# Fitting a nanobody to a DUF971 domain

The surface this nanobody came to cover was mostly beta strand, with neighbouring loops and a little helix, and it mixed hydrophobic side chains with charged ones. It belonged to a DUF971 domain-containing protein from a Chloroflexota bacterium.

The target sequence: MVEIMWEDGAHTTYTGEQLRWACPCAECRGEAGLPGRLSRVKALSAEELRVQDVTLVGQYALQIAFESGHATGLYTFNYLRRHLMQ

The starting nanobody: QVQLVESGGGLVQAGGSLRLSCGASGTLSVIQRRGWYRQASGKQRELVASINISGSTTYADSVKGRFTISRDNAKNTVYLQMNSLKPEDTAVYYCKATAITPSGRGDYWGQGTQVTVSS

Every structure and binding outcome here came from computation, and none was measured. Residues were numbered sequentially along each chain, without an antibody numbering scheme. A script made each variant from the working design, the best one so far. We began with a nanobody that could not be placed reliably on the target.

## Ser29 to Val and Ser54 to Leu

Carrying Ser29 to Val in CDR1 and Ser54 to Leu in CDR2, the modelled complex appeared less stable than the working design. Both mutations replaced a small hydroxyl side chain with a hydrophobic one, but no dependable pose emerged to explain the loss.

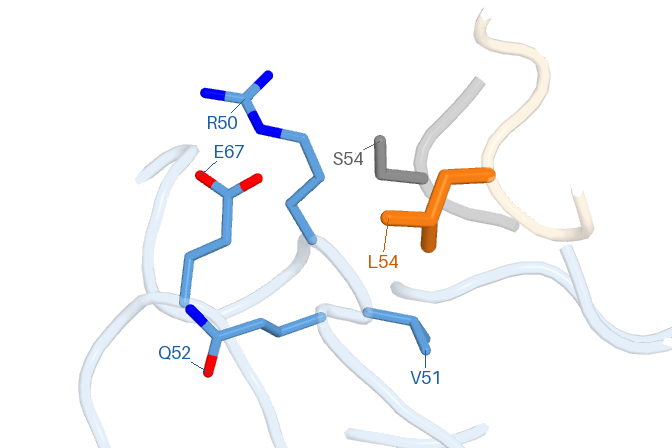
Binder Ser54 to Leu near target Arg50, Val51, Gln52 and Glu67, with the old side chain gray, the new one orange and target residues blue. Throughout, dashed lines are the polar contacts of just the one model drawn; some don't hold up in repeat predictions, and the text doesn't count them.

## Ser54 to Trp

Ser54 to Trp was predicted to impair binding. With this bulky ring in CDR2, the nanobody's placement stayed uncertain, so I had no contacts to interpret.

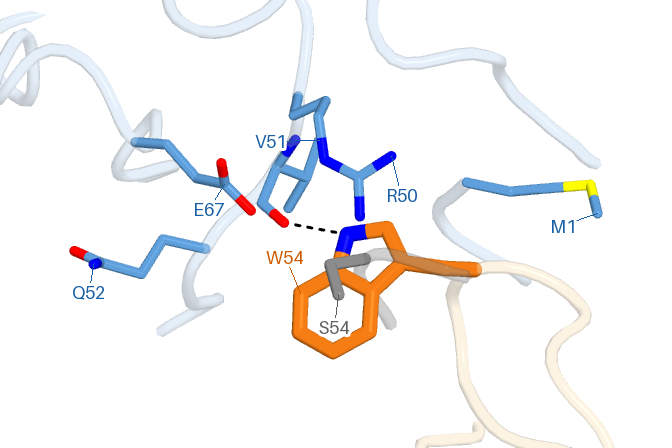
Binder Ser54 to Trp, with target Met1, Arg50, Val51, Gln52 and Glu67.

## Leu28 to His and Ile31 to Lys

The variant with Leu28 to His and Ile31 to Lys was computed to bind less tightly than the working design. Both mutations made CDR1 more polar, and again there was no trustworthy pose.

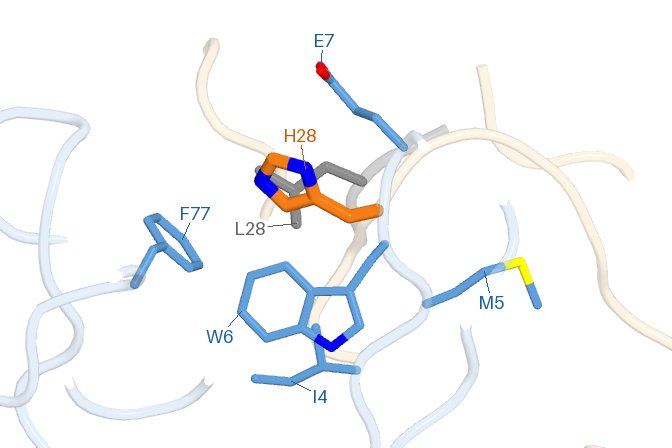
Binder Leu28 to His, with target Ile4, Trp6 and Phe77.

## Leu28 to Ser and Ile31 to Thr

With Leu28 to Ser and Ile31 to Thr, the predicted verdict was impairment. Small polar groups replaced the same hydrophobic CDR1 residues, and the unsettled pose left the cause open.

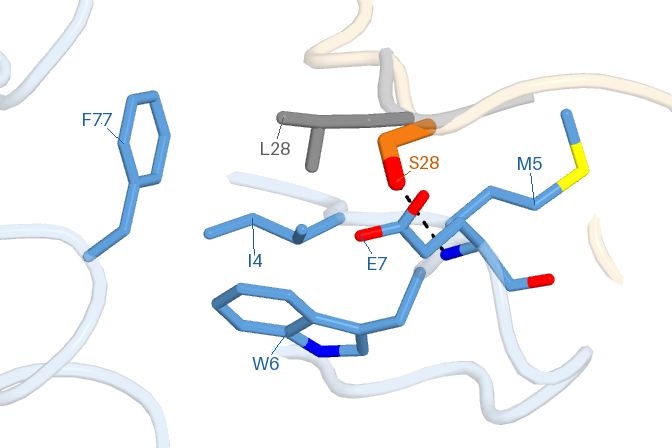
Binder Leu28 to Ser, with target Ile4, Trp6 and Phe77.

## Leu28 to His

Leu28 to His on its own was expected to make binding weaker. So histidine was unfavorable even with the binder's Ile31 intact, though I still had no reliable contacts to say why.

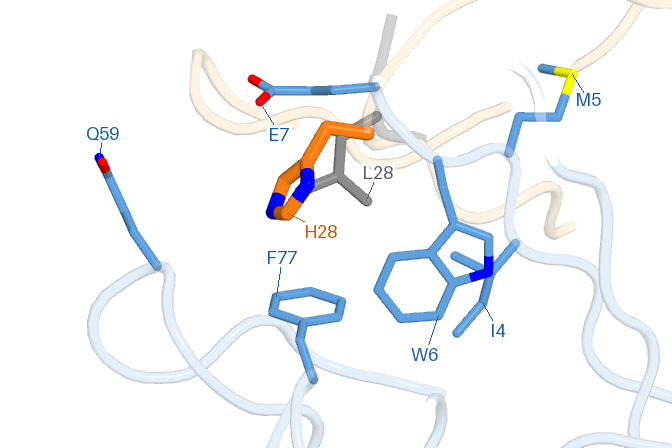
Binder Leu28 to His, with target Ile4, Trp6, Gln59 and Phe77.

## Leu28 to Phe

My read of the prediction for Leu28 to Phe was a large gain in affinity. The nanobody now took up a defined pose, with its Phe28 against target Ile4, Trp6 and Phe77. A broad, nonpolar ring plausibly filled this hydrophobic patch better than leucine or the more polar histidine. This became the working design.

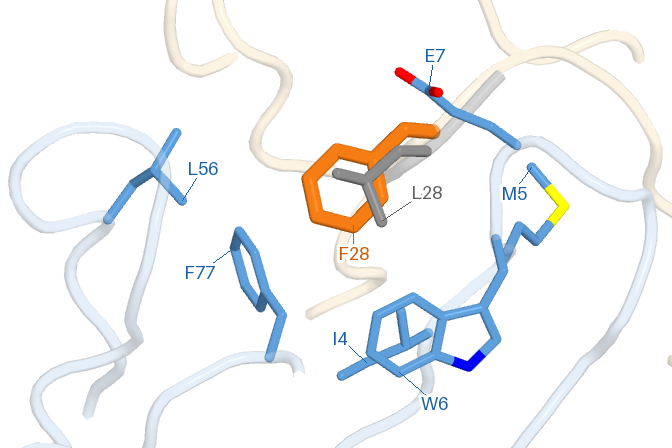
Binder Leu28 to Phe, with target Ile4, Trp6, Leu56 and Phe77.

## Ser29 to Glu and Gly55 to Ala

With Ser29 to Glu and Gly55 to Ala, the modelled complex appeared far less stable than the working design. The binder's Ser29 had shared a backbone hydrogen bond with target Met5, while its Gly55, in CDR2, had grazed target Met1. Now the pose became unreliable, and I could not separate the added charge from the lost glycine flexibility.

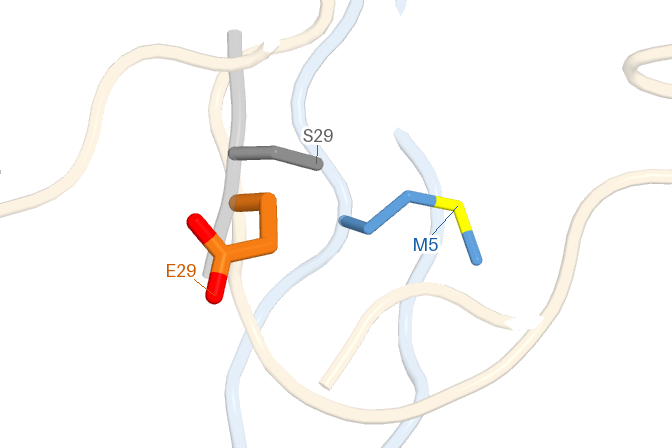
Binder Ser29 to Glu, with target Met5.

## Ile31 to Tyr

Ile31 to Tyr appeared to impair predicted binding severely. The binder's isoleucine had made a backbone hydrogen bond with target Glu3 and rested against Glu3 and Met5. With tyrosine, no convincing pose remained. Perhaps the compact, strand-favoring isoleucine supported that backbone pairing better than a long ring could.

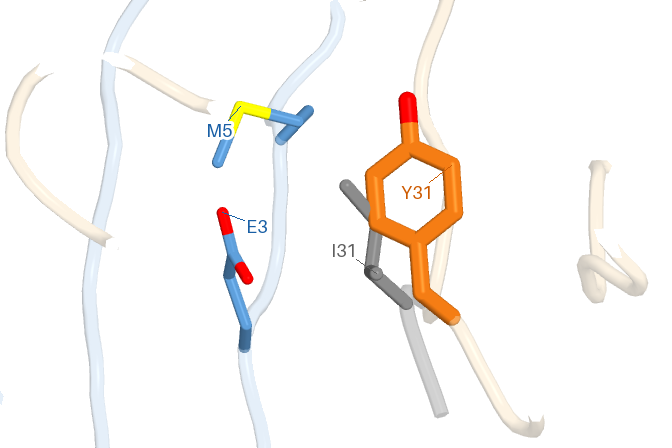
Binder Ile31 to Tyr, with target Glu3 and Met5.

## Ser29 to Ala and Ser56 to Arg

The variant combining Ser29 to Ala and Ser56 to Arg was predicted to bind more tightly than the working design. Binder Ala29 kept the backbone bond to target Met5. In CDR2, where serine had made no lasting contact, Arg56 formed a salt bridge with target Glu67, despite sitting near the likewise positive Arg50. The binder's Val2 lost touch with Met5. The salt bridge was a tempting explanation, but neither mutation was tested alone, and both were carried forward.

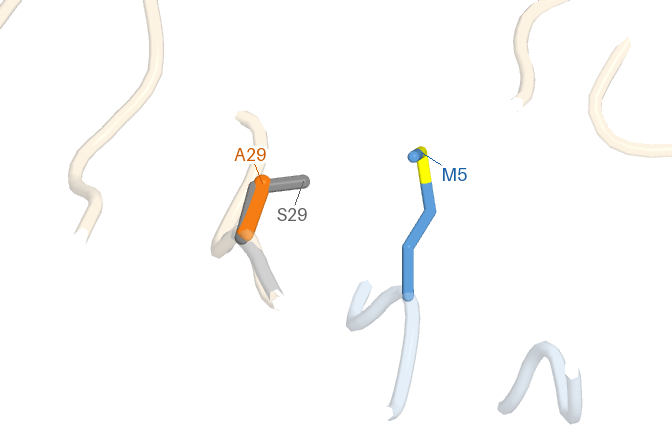
Binder Ser29 to Ala, with target Met5.

## Ala29 to Gly

For Ala29 to Gly, the computed verdict was weaker binding. The backbone bond to target Met5 survived, and binder Val2 even regained its contact there, so the contacts did not explain the loss. Glycine may have left CDR1 too flexible.

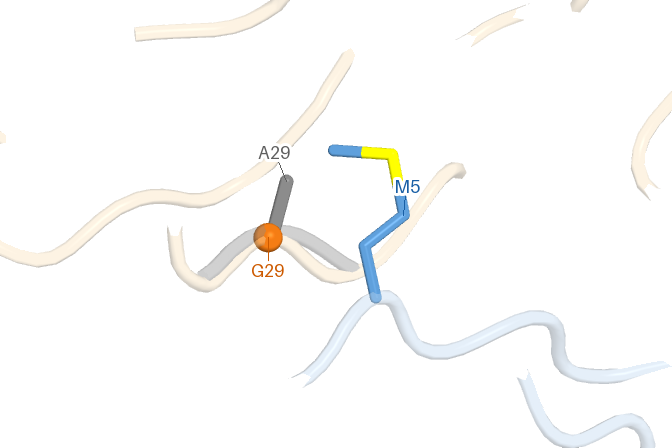
Binder Ala29 to Gly, with target Met5.

## Val30 to Leu

Val30 to Leu, in CDR1, was expected to weaken binding. Valine had nestled against target Ile4 and Leu62; leucine kept Leu62 but exchanged Ile4 for Val54. The binder also lost the contact between its Ile31 and target Met5, and a hydrogen bond from its Gln32 to target Asp53. I inferred that the longer side chain had nudged the loop out of place.

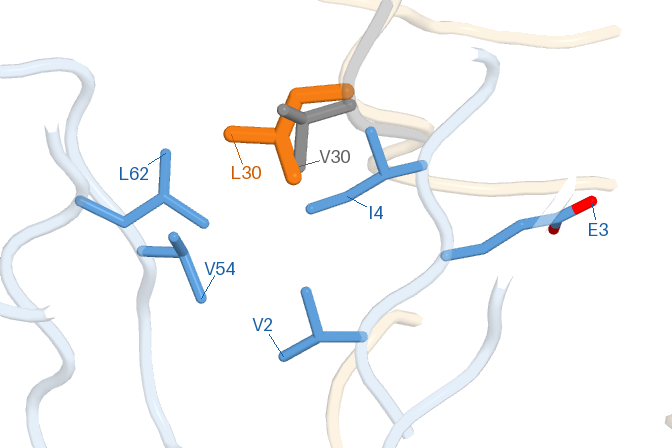
Binder Val30 to Leu, with target Ile4, Val54 and Leu62.

## Thr27 to Arg and Phe28 to Leu

I read Thr27 to Arg with Phe28 to Leu as a probable large loss in predicted affinity. Binder Thr27 had only brushed target Met5, and arginine lay against Glu7 instead. Leu28 kept a contact with Glu7 and made a backbone bond to Met5, but gave up the ring's packing on Ile4, Trp6 and Phe77. That lost packing looked costly, although both CDR1 mutations could have contributed.

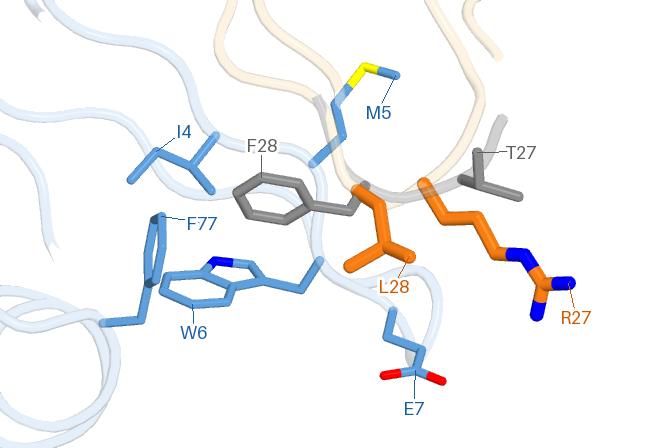
Binder Phe28 to Leu and Thr27 to Arg, with target Ile4, Met5, Trp6, Glu7 and Phe77.

## Pro102 to Tyr

Carrying Pro102 to Tyr in CDR3, the modelled complex appeared more stable than the working design. Proline had scarcely reached target Leu56 and Gln59, whereas tyrosine settled against both and against Phe77. The ring seemed to extend the hydrophobic cluster around binder Phe28, outweighing a lost contact between binder Ile31 and target Met5. Tyr102 joined the working design.

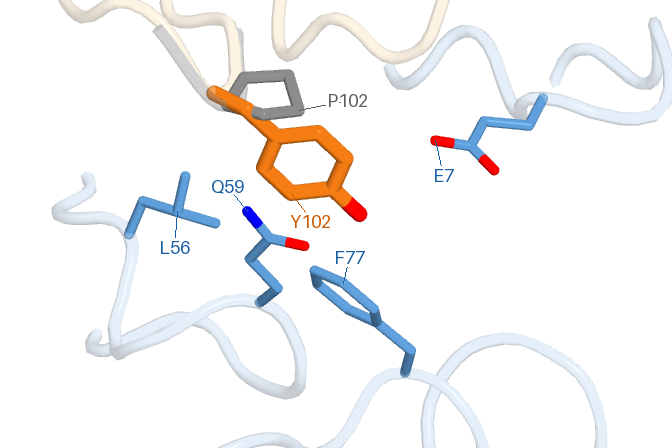
Binder Pro102 to Tyr, with target Leu56, Gln59 and Phe77.

## Ser103 to Gly

Ser103 to Gly appeared to leave predicted binding essentially unchanged. Neither residue held a contact with the target from this CDR3 position, and binder Val2 touching target Met5 brought no evident benefit. Serine stayed.

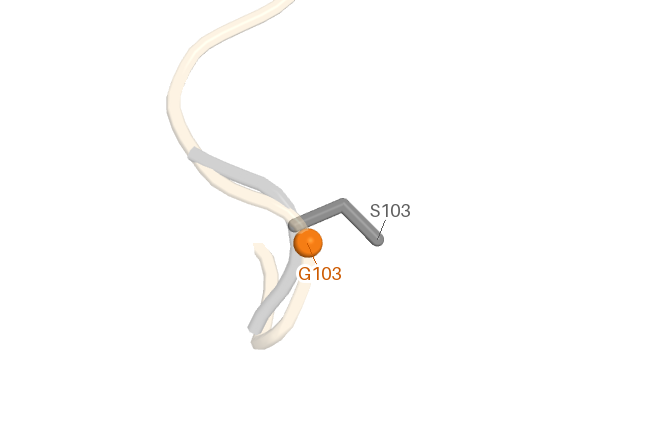
Binder Ser103 to Gly, with no target residue close enough to be drawn.

## Gln32 to Lys

The Gln32 to Lys variant was computed to bind about as tightly as the working design. In CDR1, glutamine had lightly touched target Asp53 and Val54. Lysine formed a salt bridge with Asp53, but the binder's Arg105 lost its own bridge to that residue. One positive partner had apparently just replaced another, and glutamine was retained.

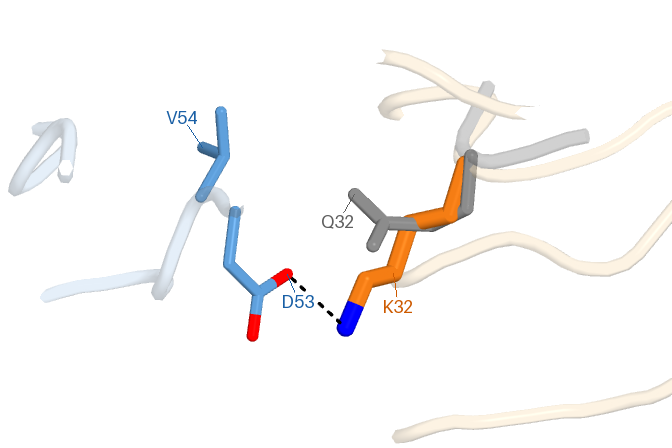
Binder Gln32 to Lys, with target Asp53 and Val54.

## Phe28 to Ala

With Phe28 to Ala, the predicted verdict was severe impairment. The ring had covered target Ile4, Trp6, Leu56 and Phe77, while alanine touched only Glu7. Binder Ile31 regained target Met5, but Val30 lost Ile4 and Tyr102 lost Leu56, suggesting that the ring also held its neighbours in position.

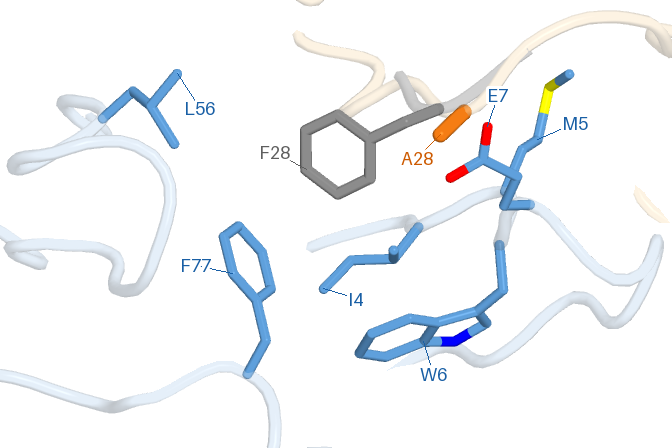
Binder Phe28 to Ala, with target Ile4, Trp6, Glu7, Leu56 and Phe77.

## Gly26 to Gln and Tyr102 to Trp

Adding Gly26 to Gln and Tyr102 to Trp was expected to make binding weaker. In CDR1, glutamine lay against target Gly9, where glycine had skimmed Met5. Tryptophan kept tyrosine's partners and added a hydrogen bond to target Glu7, and further contacts appeared with Met5 and Val54. But binder Phe28 came away from Ile4, Trp6 and Leu56. Either mutation could have displaced it, and the new contacts apparently did not compensate.

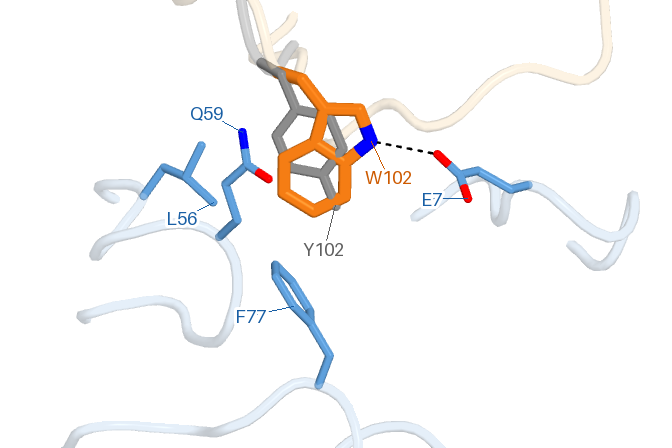
Binder Tyr102 to Trp, with target Glu7, Leu56, Gln59 and Phe77.

## Gly55 to Pro

My read on Gly55 to Pro was probably no real difference in predicted affinity. Glycine had been just within reach of target Met1, and proline made only glancing contact with Met1 and Arg50. This edge of CDR2 seemed to tolerate a rigid residue, but glycine stayed.

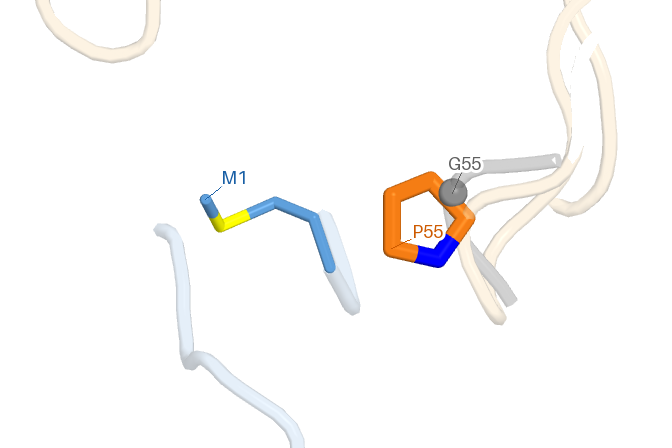
Binder Gly55 to Pro, with target Met1.

## Phe28 to Leu

With Phe28 to Leu alone, the modelled complex appeared less stable than the working design. Leucine still reached target Trp6 and Phe77 and picked up Glu7, but missed Ile4 and Leu56. Binder Val30 also lost Ile4, while binder Val2 gained target Met5. Leucine seemed to fill the patch only partly, placing it between alanine and phenylalanine.

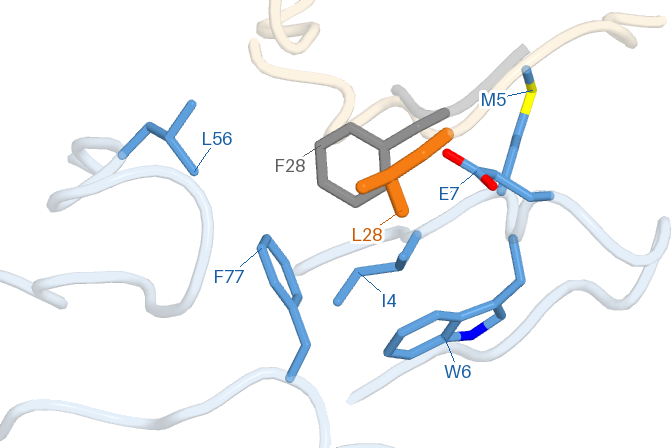
Binder Phe28 to Leu, with target Ile4, Trp6, Glu7, Leu56 and Phe77.

## What this target wanted from a binder

The best design carried Leu28 to Phe, Ser29 to Ala, Ser56 to Arg and Pro102 to Tyr. It was predicted to bind far better than the start, with moderate confidence in the modelled interface.

Its sequence: QVQLVESGGGLVQAGGSLRLSCGASGTFAVIQRRGWYRQASGKQRELVASINISGRTTYADSVKGRFTISRDNAKNTVYLQMNSLKPEDTAVYYCKATAITYSGRGDYWGQGTQVTVSS

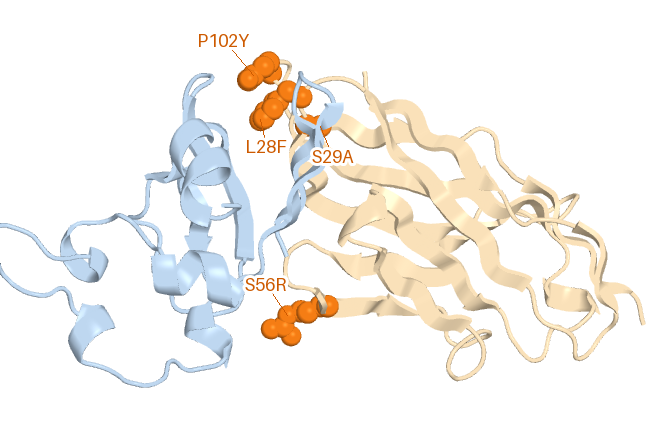
The whole final complex, with the target pale blue, the binder pale orange and side chains that differ from the start as orange spheres.

Above all, the predictions favored a large nonpolar ring at binder position 28, over target Ile4, Trp6, Leu56 and Phe77, with tyrosine at 102 alongside. They also favored a compact CDR1 stretch of Ala29, Val30 and Ile31, pairing its backbone with target Met5 and Glu3 while the valine packed against Ile4 and Leu62.

Around that core, the binder's Arg34, Arg56 and Arg105 met target Glu3, Glu67 and Asp53, respectively. Its Ile53 bonded through the backbone to target Met1, and its framework Asn73 and Asn76 reached target Thr13 and His11. None of these was tested in isolation.

The predictions argued against smaller or more polar residues at 28, glycine at 29, and extra bulk at 30 or 31. A second positive partner for target Asp53 brought no gain, and new contacts did not pay when Phe28 was pulled from its hydrophobic patch.